# Fitting an antibody to a Leptospira copper chaperone-like protein

How do you grip a surface where greasy and polar groups sit side by side? On this copper chaperone-like protein from Leptospira, one helix presents leucine, histidine and lysine, while a nearby loop pairs leucine with glutamate. A binder must cover the hydrocarbon without stranding the polar groups.

Target: MKEIRLTVEGMTCLHCLKTIESALKEAGFTGKANLENREVVYYGKGTTEELSKVKETILKKGYKPE

Starting antibody Fv: VH: EVQLVESGGGLVQPGGSLRLSCAASGFTFSNSDMHWVRQAPGKGLEWVASIELPEGDTSYADSVKGRFTISADTSKNTAYLQMNSLRAEDTAVYYCARLGSGFSPNIGGYFDYWGQGTLVTVSS VL: DIQMTQSPSSLSASVGDRVTITCRASQSISKYLAWYQQKPGKAPKLLIYSATTLQSGVPSRFSGSRSGTDFTLTISSLQPEDFATYYCQQSNTYSFTFGQGTKVEIK

Computed backbone of the complex, before any changes:
Amino acid sequence: MKEIRLTVEGMTCLHCLKTIESALKEAGFTGKANLENREVVYYGKGTTEELSKVKETILKKGYKPE
Amino acid sequence: EVQLVESGGGLVQPGGSLRLSCAASGFTFSNSDMHWVRQAPGKGLEWVASIELPEGDTSYADSVKGRFTISADTSKNTAYLQMNSLRAEDTAVYYCARLGSGFSPNIGGYFDYWGQGTLVTVSS
Amino acid sequence: DIQMTQSPSSLSASVGDRVTITCRASQSISKYLAWYQQKPGKAPKLLIYSATTLQSGVPSRFSGSRSGTDFTLTISSLQPEDFATYYCQQSNTYSFTFGQGTKVEIK
């Protein structure tokens, strides 16, 4: 398991952070977000399939990953 | 005028339960981010829990996860903190607070209104 | 986890003094820091948010500044009502960590 980071366009407020963190948790991921870098960090294997699921989860909430 | 009024504090034995209430007025409660912040006697402030309305999304500090539940009743403009399996280290004044600027870009978050607090004492 | 370390833990000052309180974050938090004042038996009161922005109704003798991970609250001329405990709080993440507080006492 390793630390995987992605930038999320539109994640500019605390509500945004909470929305994304909650959505990732519901999808089975442990992730944390920060305002400084507009960055989500999660722990995983880093496979293409896994990353696609994470990005889809964020996109469904109206935010643009990477 | 924004007002937050906590109630329900008291003396309780370890392992016991207590429910705190936070009655809100002077703002649109159903579209707000409500938090509990506690302060042990003679100590600093510790964030405890939040509920974001209207969605009802909750968050908890690690120290209270699995023991405390935050909830809200928008018909009564009231937030609640159900505290179970209480421990001596939960002894504190519990404040409810409103998070300002949760939706404002690039501002961060701050607690712009606080209640007067309600004391919870967990002691044998 | 982001730790907020305040210094000093306490200080004694006279009315009219310039007072500075420092809060250091254990990692970068950009400008996402707030300052609060708390008097005995009362709830905290917001003074400053986003490191430097004065909350409405707060006297202009209060100011905030940032240099990297070091944040400073300054009271330009201490008044009798300013004797209190001051806290910083980060919100770079959804965890809202507070500093341990700085007590400002009458000399």
């Amino acid at each position: 398991m390793k630390e995987i980071r992605l930038t999320v366009e539109g994640m500019t407020c605390l509500h945004c952070l909470k929305t994304i963190e909650s959505a990732l948790k519901e999808a089975g991921f442990t992730g944390k977000a920060n305002l400084e870098n507009r960055e989500v960090v999660y722990y995983g294997k880093g496979t293409t399939e896994e990353l696609s699921k994470v990005k889809e989860t964020i996109l469904k909430k109206g935010y643009k990953p990477e | 005028e924004v007002q937050l009024v906590e109630s329900g504090g008291g003396l309780v034995q370890p392992g016991g339960s207590l429910r705190l209430s936070c009655a809100a007025s002077g703002f649109t409660f159903s579209n707000s981010d409500m938090h509990w912040v506690r302060q042990a006697p003679g100590k600093g402030l510790e964030w405890v829990a939040s509920i974001e309305l209207p969605e009802g999304d909750t968050s908890y500090a690690d120290s209270v996860k699995g023991r405390f539940t935050i909830s809200a009743d928008t018909s009564k403009n009231t937030a609640y903190l159900q505290m179970n399996s209480l421990r001596a280290e939960d002894t504190a004044v519990y404040y409810c607070a409103r998070l300002g600027s949760g939706f404002s870009p690039n501002i961060g978050g701050y607690f712009d209104y606080w209640g007067q607090g309600t004391l919870v004492t967990v002691s044998s | 986890d982001i730790q907020m370390t305040q210094s000093p833990s306490s200080l004694s000052a006279s009315v009219g003094d310039r007072v500075t309180i420092t809060c250091r974050a254990s990692q970068s938090i950009s400008k996402y820091l707030a300052w609060y004042q708390q008097k005995p038996g009362k709830a905290p009161k917001l003074l400053i948010y986003s490191a430097t922005t004065l909350q409405s109704g707060v006297p202009s003798r209060f100011s905030g500044s940032r240099s990297g991970t070091d944040f400073t609250l300054t009271i330009s001329s201490l008044q009798p009502e300013d004797f209190a405990t001051y806290y910083c709080q980060q919100s770079n993440t959804y965890s809202f960590t507070f500093g341990q507080g700085t007590k400002v006492e009458i000399k």

Every structure and outcome here is a computed prediction, untested by experiment. Numbering is sequential along each chain. Antibody residues are marked heavy or light, and all others belong to the target. Each mutant is built from, and compared with, the best design so far.

## The two leucines and the helix face

Heavy Gly109 grazes Leu14, and light Tyr32 rests against Leu35. Does heavy G109S with light Y32R help or harm predicted binding?

Result: It harms it. No reliable pose emerges. Arginine may suit a leucine neighbour poorly, or serine may crowd the glycine's space.

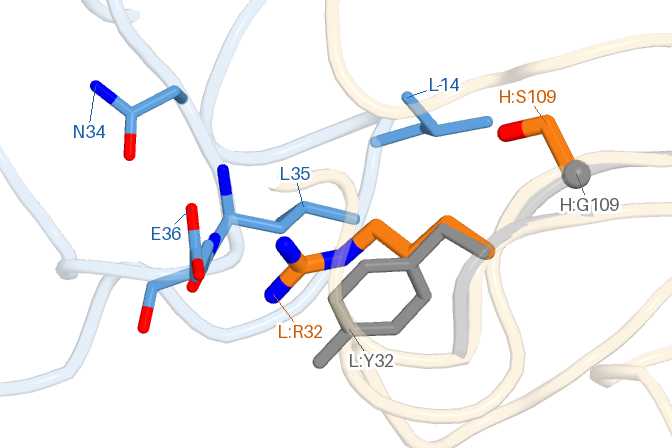
Light Y32R and heavy G109S overlaid on the earlier pose near Leu14 and Leu35, with old side chains gray, new ones orange and target residues blue. The close-ups each come from a single predicted structure, whose polar contacts are dashed; the text counts only contacts that most of the models share.

Heavy Glu52, in CDR-H2, lies against Lys18. Is heavy E52R expected to increase affinity?

Result: No; a decrease is expected. The pose becomes uncertain, plausibly because a long, positive side chain now faces a lysine.

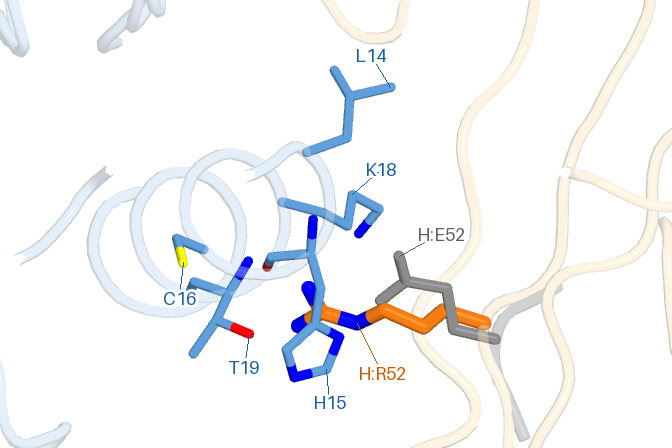
Heavy E52R overlaid on the earlier pose, near His15 and Lys18.

Light Tyr32 meets Leu35, and light Phe96 meets Leu14. Is light Y32F/F96L a predicted upgrade?

Result: Yes, a large one, and both substitutions carry forward. Light Phe32 still covers Leu35, while light Leu96 only brushes Leu14. Heavy Asp33 gains a hydrogen bond to His15, heavy Glu55 packs against that ring, and heavy Asp57 reaches Ser22. Trimming the light chain may let the heavy chain settle closer, though neither substitution can be credited alone.

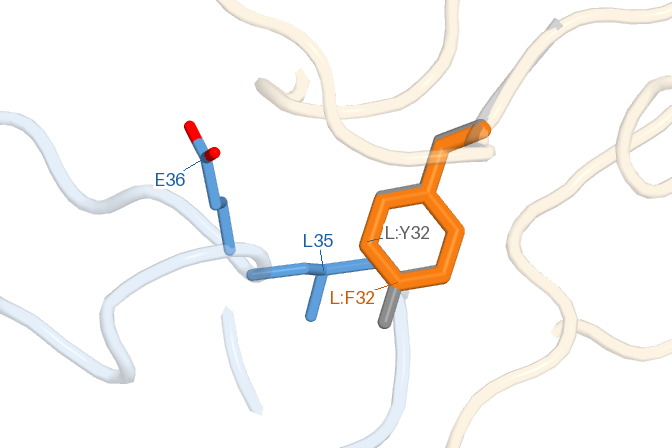
Light Y32F beside Leu35 and Glu36.

Heavy Glu52 now touches both His15 and Lys18. Does heavy E52Y help or harm predicted binding?

Result: It harms it. Tyrosine touches the same pair, and the heavy Gly102 backbone gains a hydrogen bond to His15, but heavy Glu55 loses its hydrogen bond and packing there. The bulky ring may displace a useful neighbour.

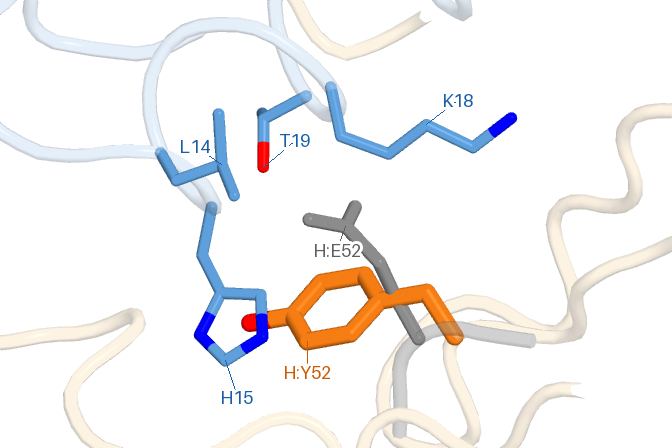
Heavy E52Y beside His15 and Lys18.

Take that same glutamate, against His15 and Lys18. Is heavy E52L expected to increase affinity?

Result: Yes, an increase is expected, and leucine stays. It keeps both contacts. Lysine's stem is hydrocarbon, so a compact nonpolar side chain probably fits here without tyrosine's bulk or the cost of burying a charge.

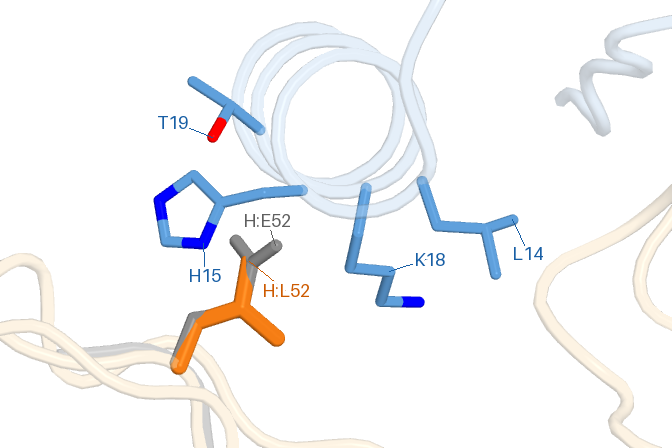
Heavy E52L beside His15 and Lys18.

Heavy Glu55 hydrogen-bonds to His15 and packs against it; light Tyr94 lies on Leu14 and Lys18. Is heavy E55T with light Y94W a predicted upgrade?

Result: No, it's a large downgrade. Tryptophan keeps the tyrosine's partners, but threonine makes no lasting contact. Packing also disappears between heavy Asp33 and His15, and between heavy Asp57 and Ser22. Threonine may be too short, or the larger ring may shift the helix.

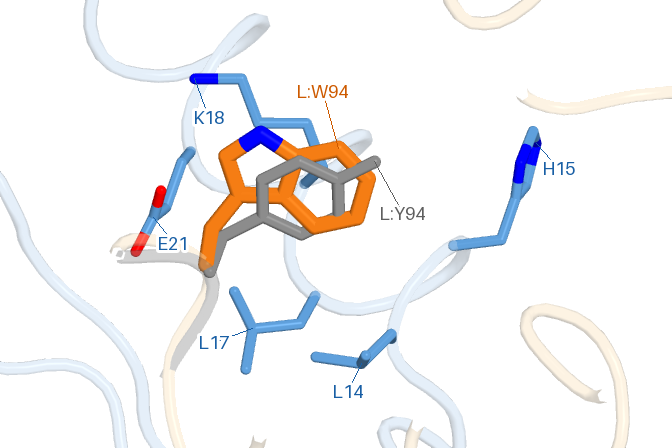
Light Y94W with Leu14, Leu17 and Lys18.

## The Leu35 loop and the His15 contacts

Heavy Gly109 skims Leu14. Light Asn92, in CDR-L3, bonds backbone to backbone with Leu35 and also hydrogen-bonds to the main chain of Leu35 and Glu36. Does heavy G109T with light N92L help or harm predicted binding?

Result: It harms it badly, leaving no dependable pose. Leucine lacks the amide that bonds to the loop, and threonine adds bulk in place of glycine. Either could matter.

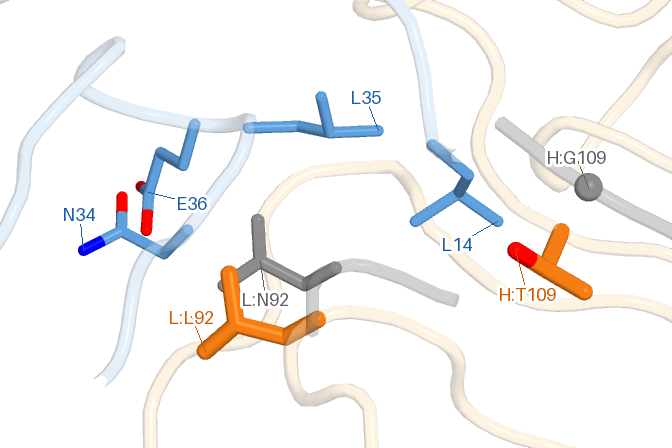
Light N92L and heavy G109T overlaid on the earlier pose, near Leu14, Leu35 and Glu36.

Heavy Asp33 holds His15, light Phe32 covers Leu35, and light Asn92 bonds to the loop's backbone. Is heavy D33E with light F32I/N92L expected to increase affinity?

Result: No; a large decrease is expected. The model finds no convincing placement. Disturbing the helix and loop contacts together may leave too little to orient the antibody.

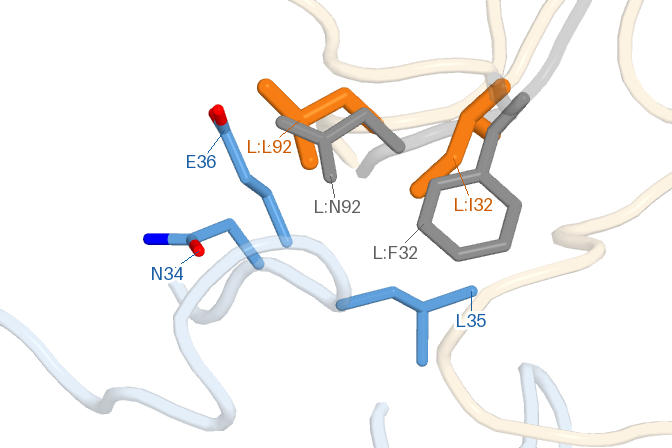
Light F32I/N92L overlaid on the earlier pose, near Asn34, Leu35 and Glu36.

Heavy Glu55 bonds to His15, heavy Asn106 pairs backbones with Thr12, and heavy Gly109 sits at the edge of Leu14. Is heavy E55S/N106T/G109W a predicted upgrade?

Result: No, it's a steep downgrade, with an unresolved pose. Serine probably cannot reach His15, and tryptophan demands far more room than glycine, but the effects cannot be separated.

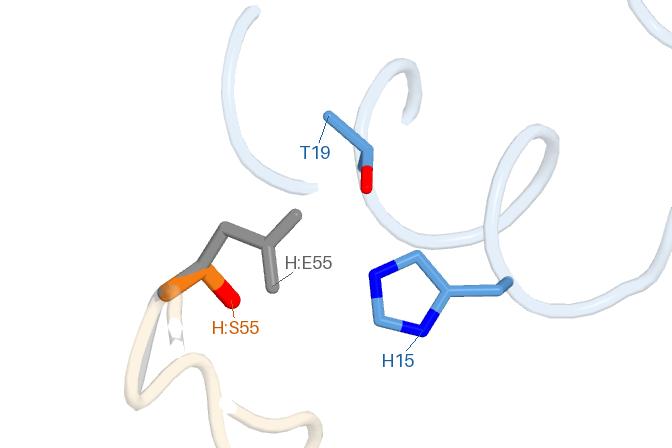
Heavy E55S overlaid on the earlier pose, near His15 and Thr19.

In CDR-L1, light Ser30 touches Glu36 and light Phe32 touches Leu35. Does light S30E/F32L help or harm predicted binding?

Result: It harms it greatly. Both contacts survive, so their presence alone explains little. Glutamate may repel Glu36, and leucine may cover Leu35 less well than a flat ring.

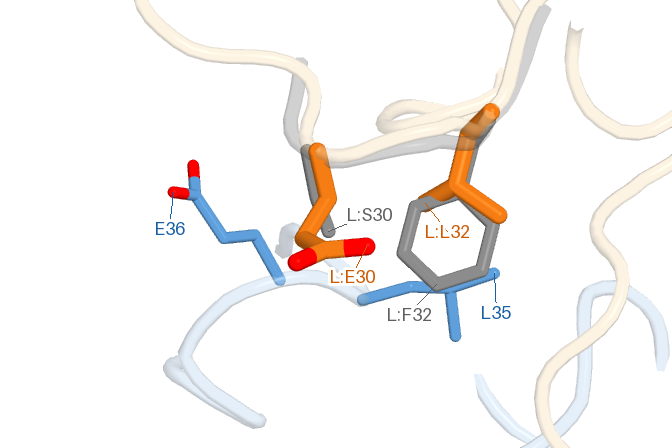
Light S30E/F32L beside Leu35 and Glu36.

Heavy Leu52 lies against His15 and Lys18, while heavy Glu55 bonds to His15. Is heavy L52E/E55D expected to increase affinity?

Result: No; a large decrease is expected. Heavy Glu52 keeps both contacts and adds a hydrogen bond to His15, but heavy Asp55 has no steady partner. This undoes an earlier gain, and aspartate, one carbon shorter than glutamate, apparently falls short.

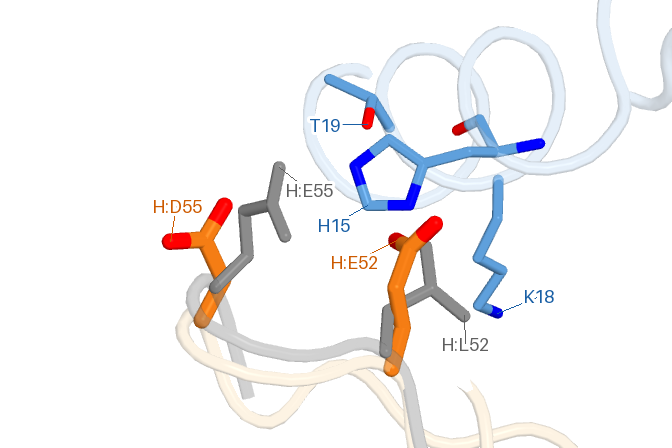
Heavy L52E/E55D with His15, Lys18 and Thr19.

Heavy Asp33 bonds to and packs against His15; heavy Ser59 just reaches Lys18. Is heavy D33P/S59K a predicted upgrade?

Result: No, it's a major downgrade, without a trustworthy pose. Proline's side chain cannot replace that hydrogen bond, and the new lysine may repel Lys18.

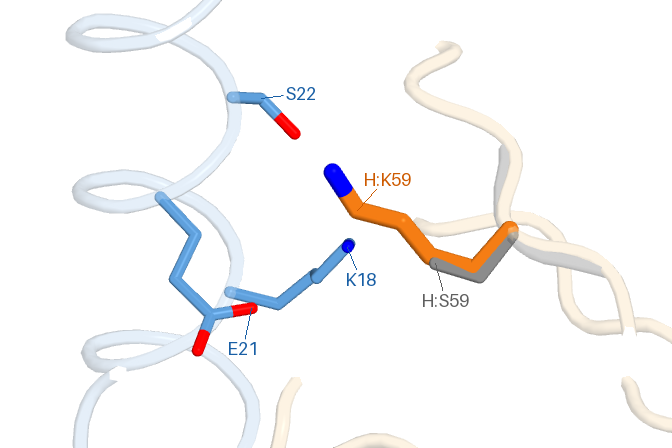
Heavy S59K overlaid on the earlier pose, near Lys18, Glu21 and Ser22.

## CDR-H3 and the rim of the site

Heavy Asn106 pairs backbones with Thr12, light Ser30 meets Glu36, and light Phe32 meets Leu35. Does heavy N106G with light S30N/F32I help or harm predicted binding?

Result: It harms it severely. No clear binding mode remains. Glycine could loosen CDR-H3, while isoleucine removes the ring over Leu35.

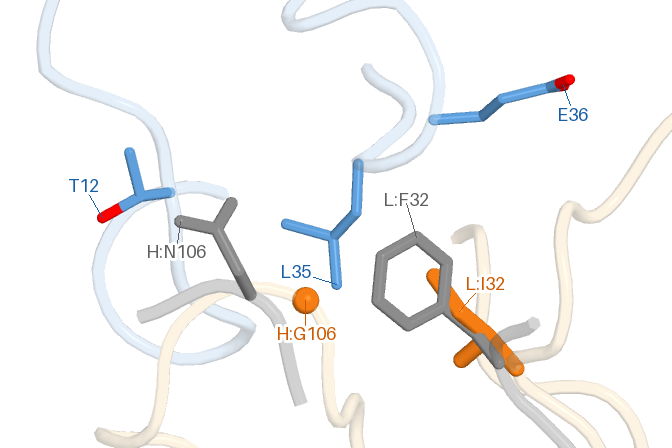
Heavy N106G and light F32I with Thr12, Leu35 and Glu36.

Heavy Thr58 and heavy Ser59 graze Lys18, and heavy Gly102 forms backbone hydrogen bonds with Leu14 and His15. Is heavy T58S/S59A/G102R expected to increase affinity?

Result: Yes, an increase is expected, and all three carry forward. Heavy Ser58 makes no steady contact, heavy Ala59 packs against Lys18, and heavy Arg102 trades the backbone bonds for packing on His15. Light Tyr94 reaches Leu17, and light Leu96 settles onto Leu14. Heavy Glu55 stops packing against His15, and a salt bridge from light Asp1 to the target's Lys32 disappears. Better nonpolar coverage may outweigh these losses, though no substitution is tested alone.

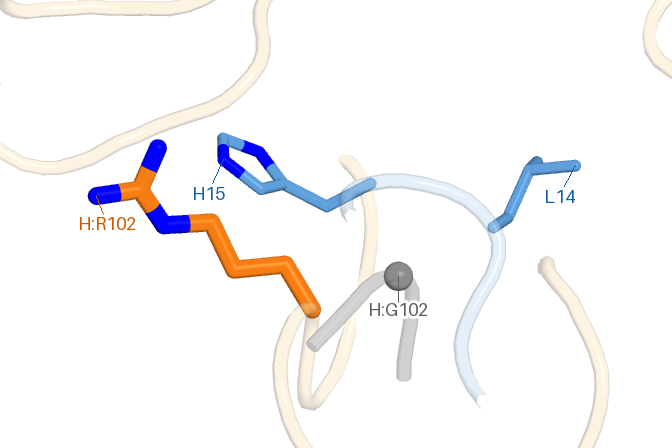
Heavy G102R beside Leu14 and His15.

Heavy Arg102 rests on His15, light Ser28 hydrogen-bonds to Glu36, and light Ser30 touches that glutamate too. Is heavy R102T with light S28K/S30R a predicted upgrade?

Result: No, it's a large downgrade. Heavy Thr102 packs against Leu14 and His15 and restores the backbone bonds, and heavy Asn106 gains a hydrogen bond to Arg38. Yet light Lys28 and light Arg30 merely touch Glu36, and light Arg30 approaches the like-charged Arg38. Packing is lost from heavy Asp33 to His15, heavy Asp57 to Ser22, and light Tyr94 to Leu17. Repulsion and weaker helix contact may both contribute.

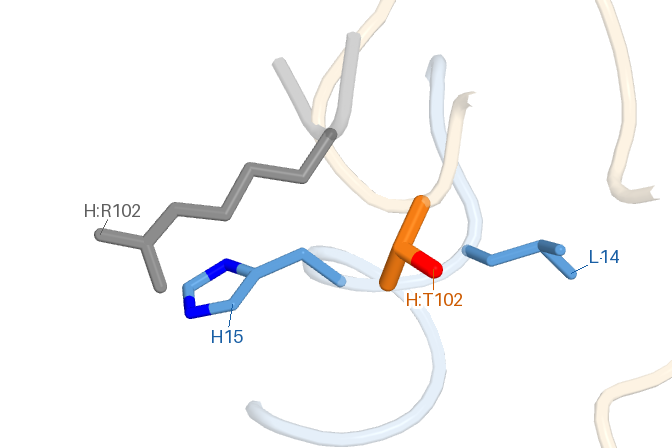
Heavy R102T beside Leu14 and His15.

## What this target wants

The best design overall carries heavy E52L/T58S/S59A/G102R and light Y32F/F96L. It has a confidently modelled interface and is predicted to bind far better than the start.

Final design: VH: EVQLVESGGGLVQPGGSLRLSCAASGFTFSNSDMHWVRQAPGKGLEWVASILLPEGDSAYADSVKGRFTISADTSKNTAYLQMNSLRAEDTAVYYCARLGSRFSPNIGGYFDYWGQGTLVTVSS VL: DIQMTQSPSSLSASVGDRVTITCRASQSISKFLAWYQQKPGKAPKLLIYSATTLQSGVPSRFSGSRSGTDFTLTISSLQPEDFATYYCQQSNTYSLTFGQGTKVEIK

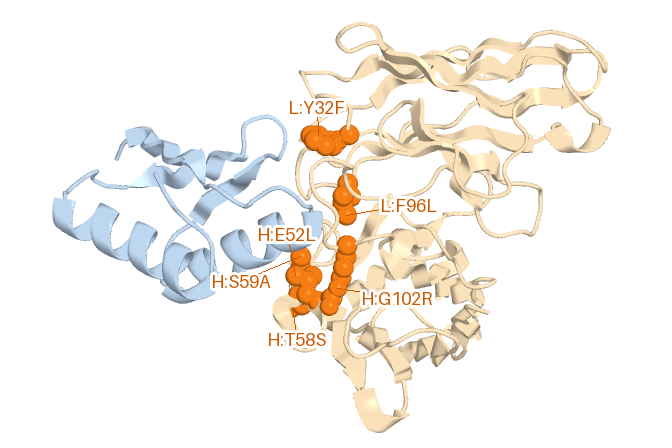
The final complex, with target pale blue, binder pale orange and side chains that differ from the start as orange spheres.

The predictions favor surrounding His15 with hydrogen bonds from heavy Asp33 and heavy Glu55, and packing from heavy Arg102 and heavy Phe103. Between His15 and Lys18 they favor a compact nonpolar side chain, heavy Leu52, the only gain traced to a single substitution. Small heavy Ala59 also meets Lys18, while light Tyr94, light Leu96 and heavy Leu99 cover Leu14.

At the loops, the favored design has an aromatic ring, light Phe32, on Leu35, the amide of light Asn92 against the target's backbone, and small polar light Ser28 and light Ser30 beside Glu36. Heavy Asn106 holds Thr12 through its backbone.

The predictions disfavor charge or a bulky ring at heavy 52. More tentatively, since these substitutions come in combinations, avoid shortening heavy Glu55, enlarging heavy Gly109, replacing heavy Asp33, light Asn92 or the ring at light 32, and placing like charges near Lys18, Glu36 or Arg38.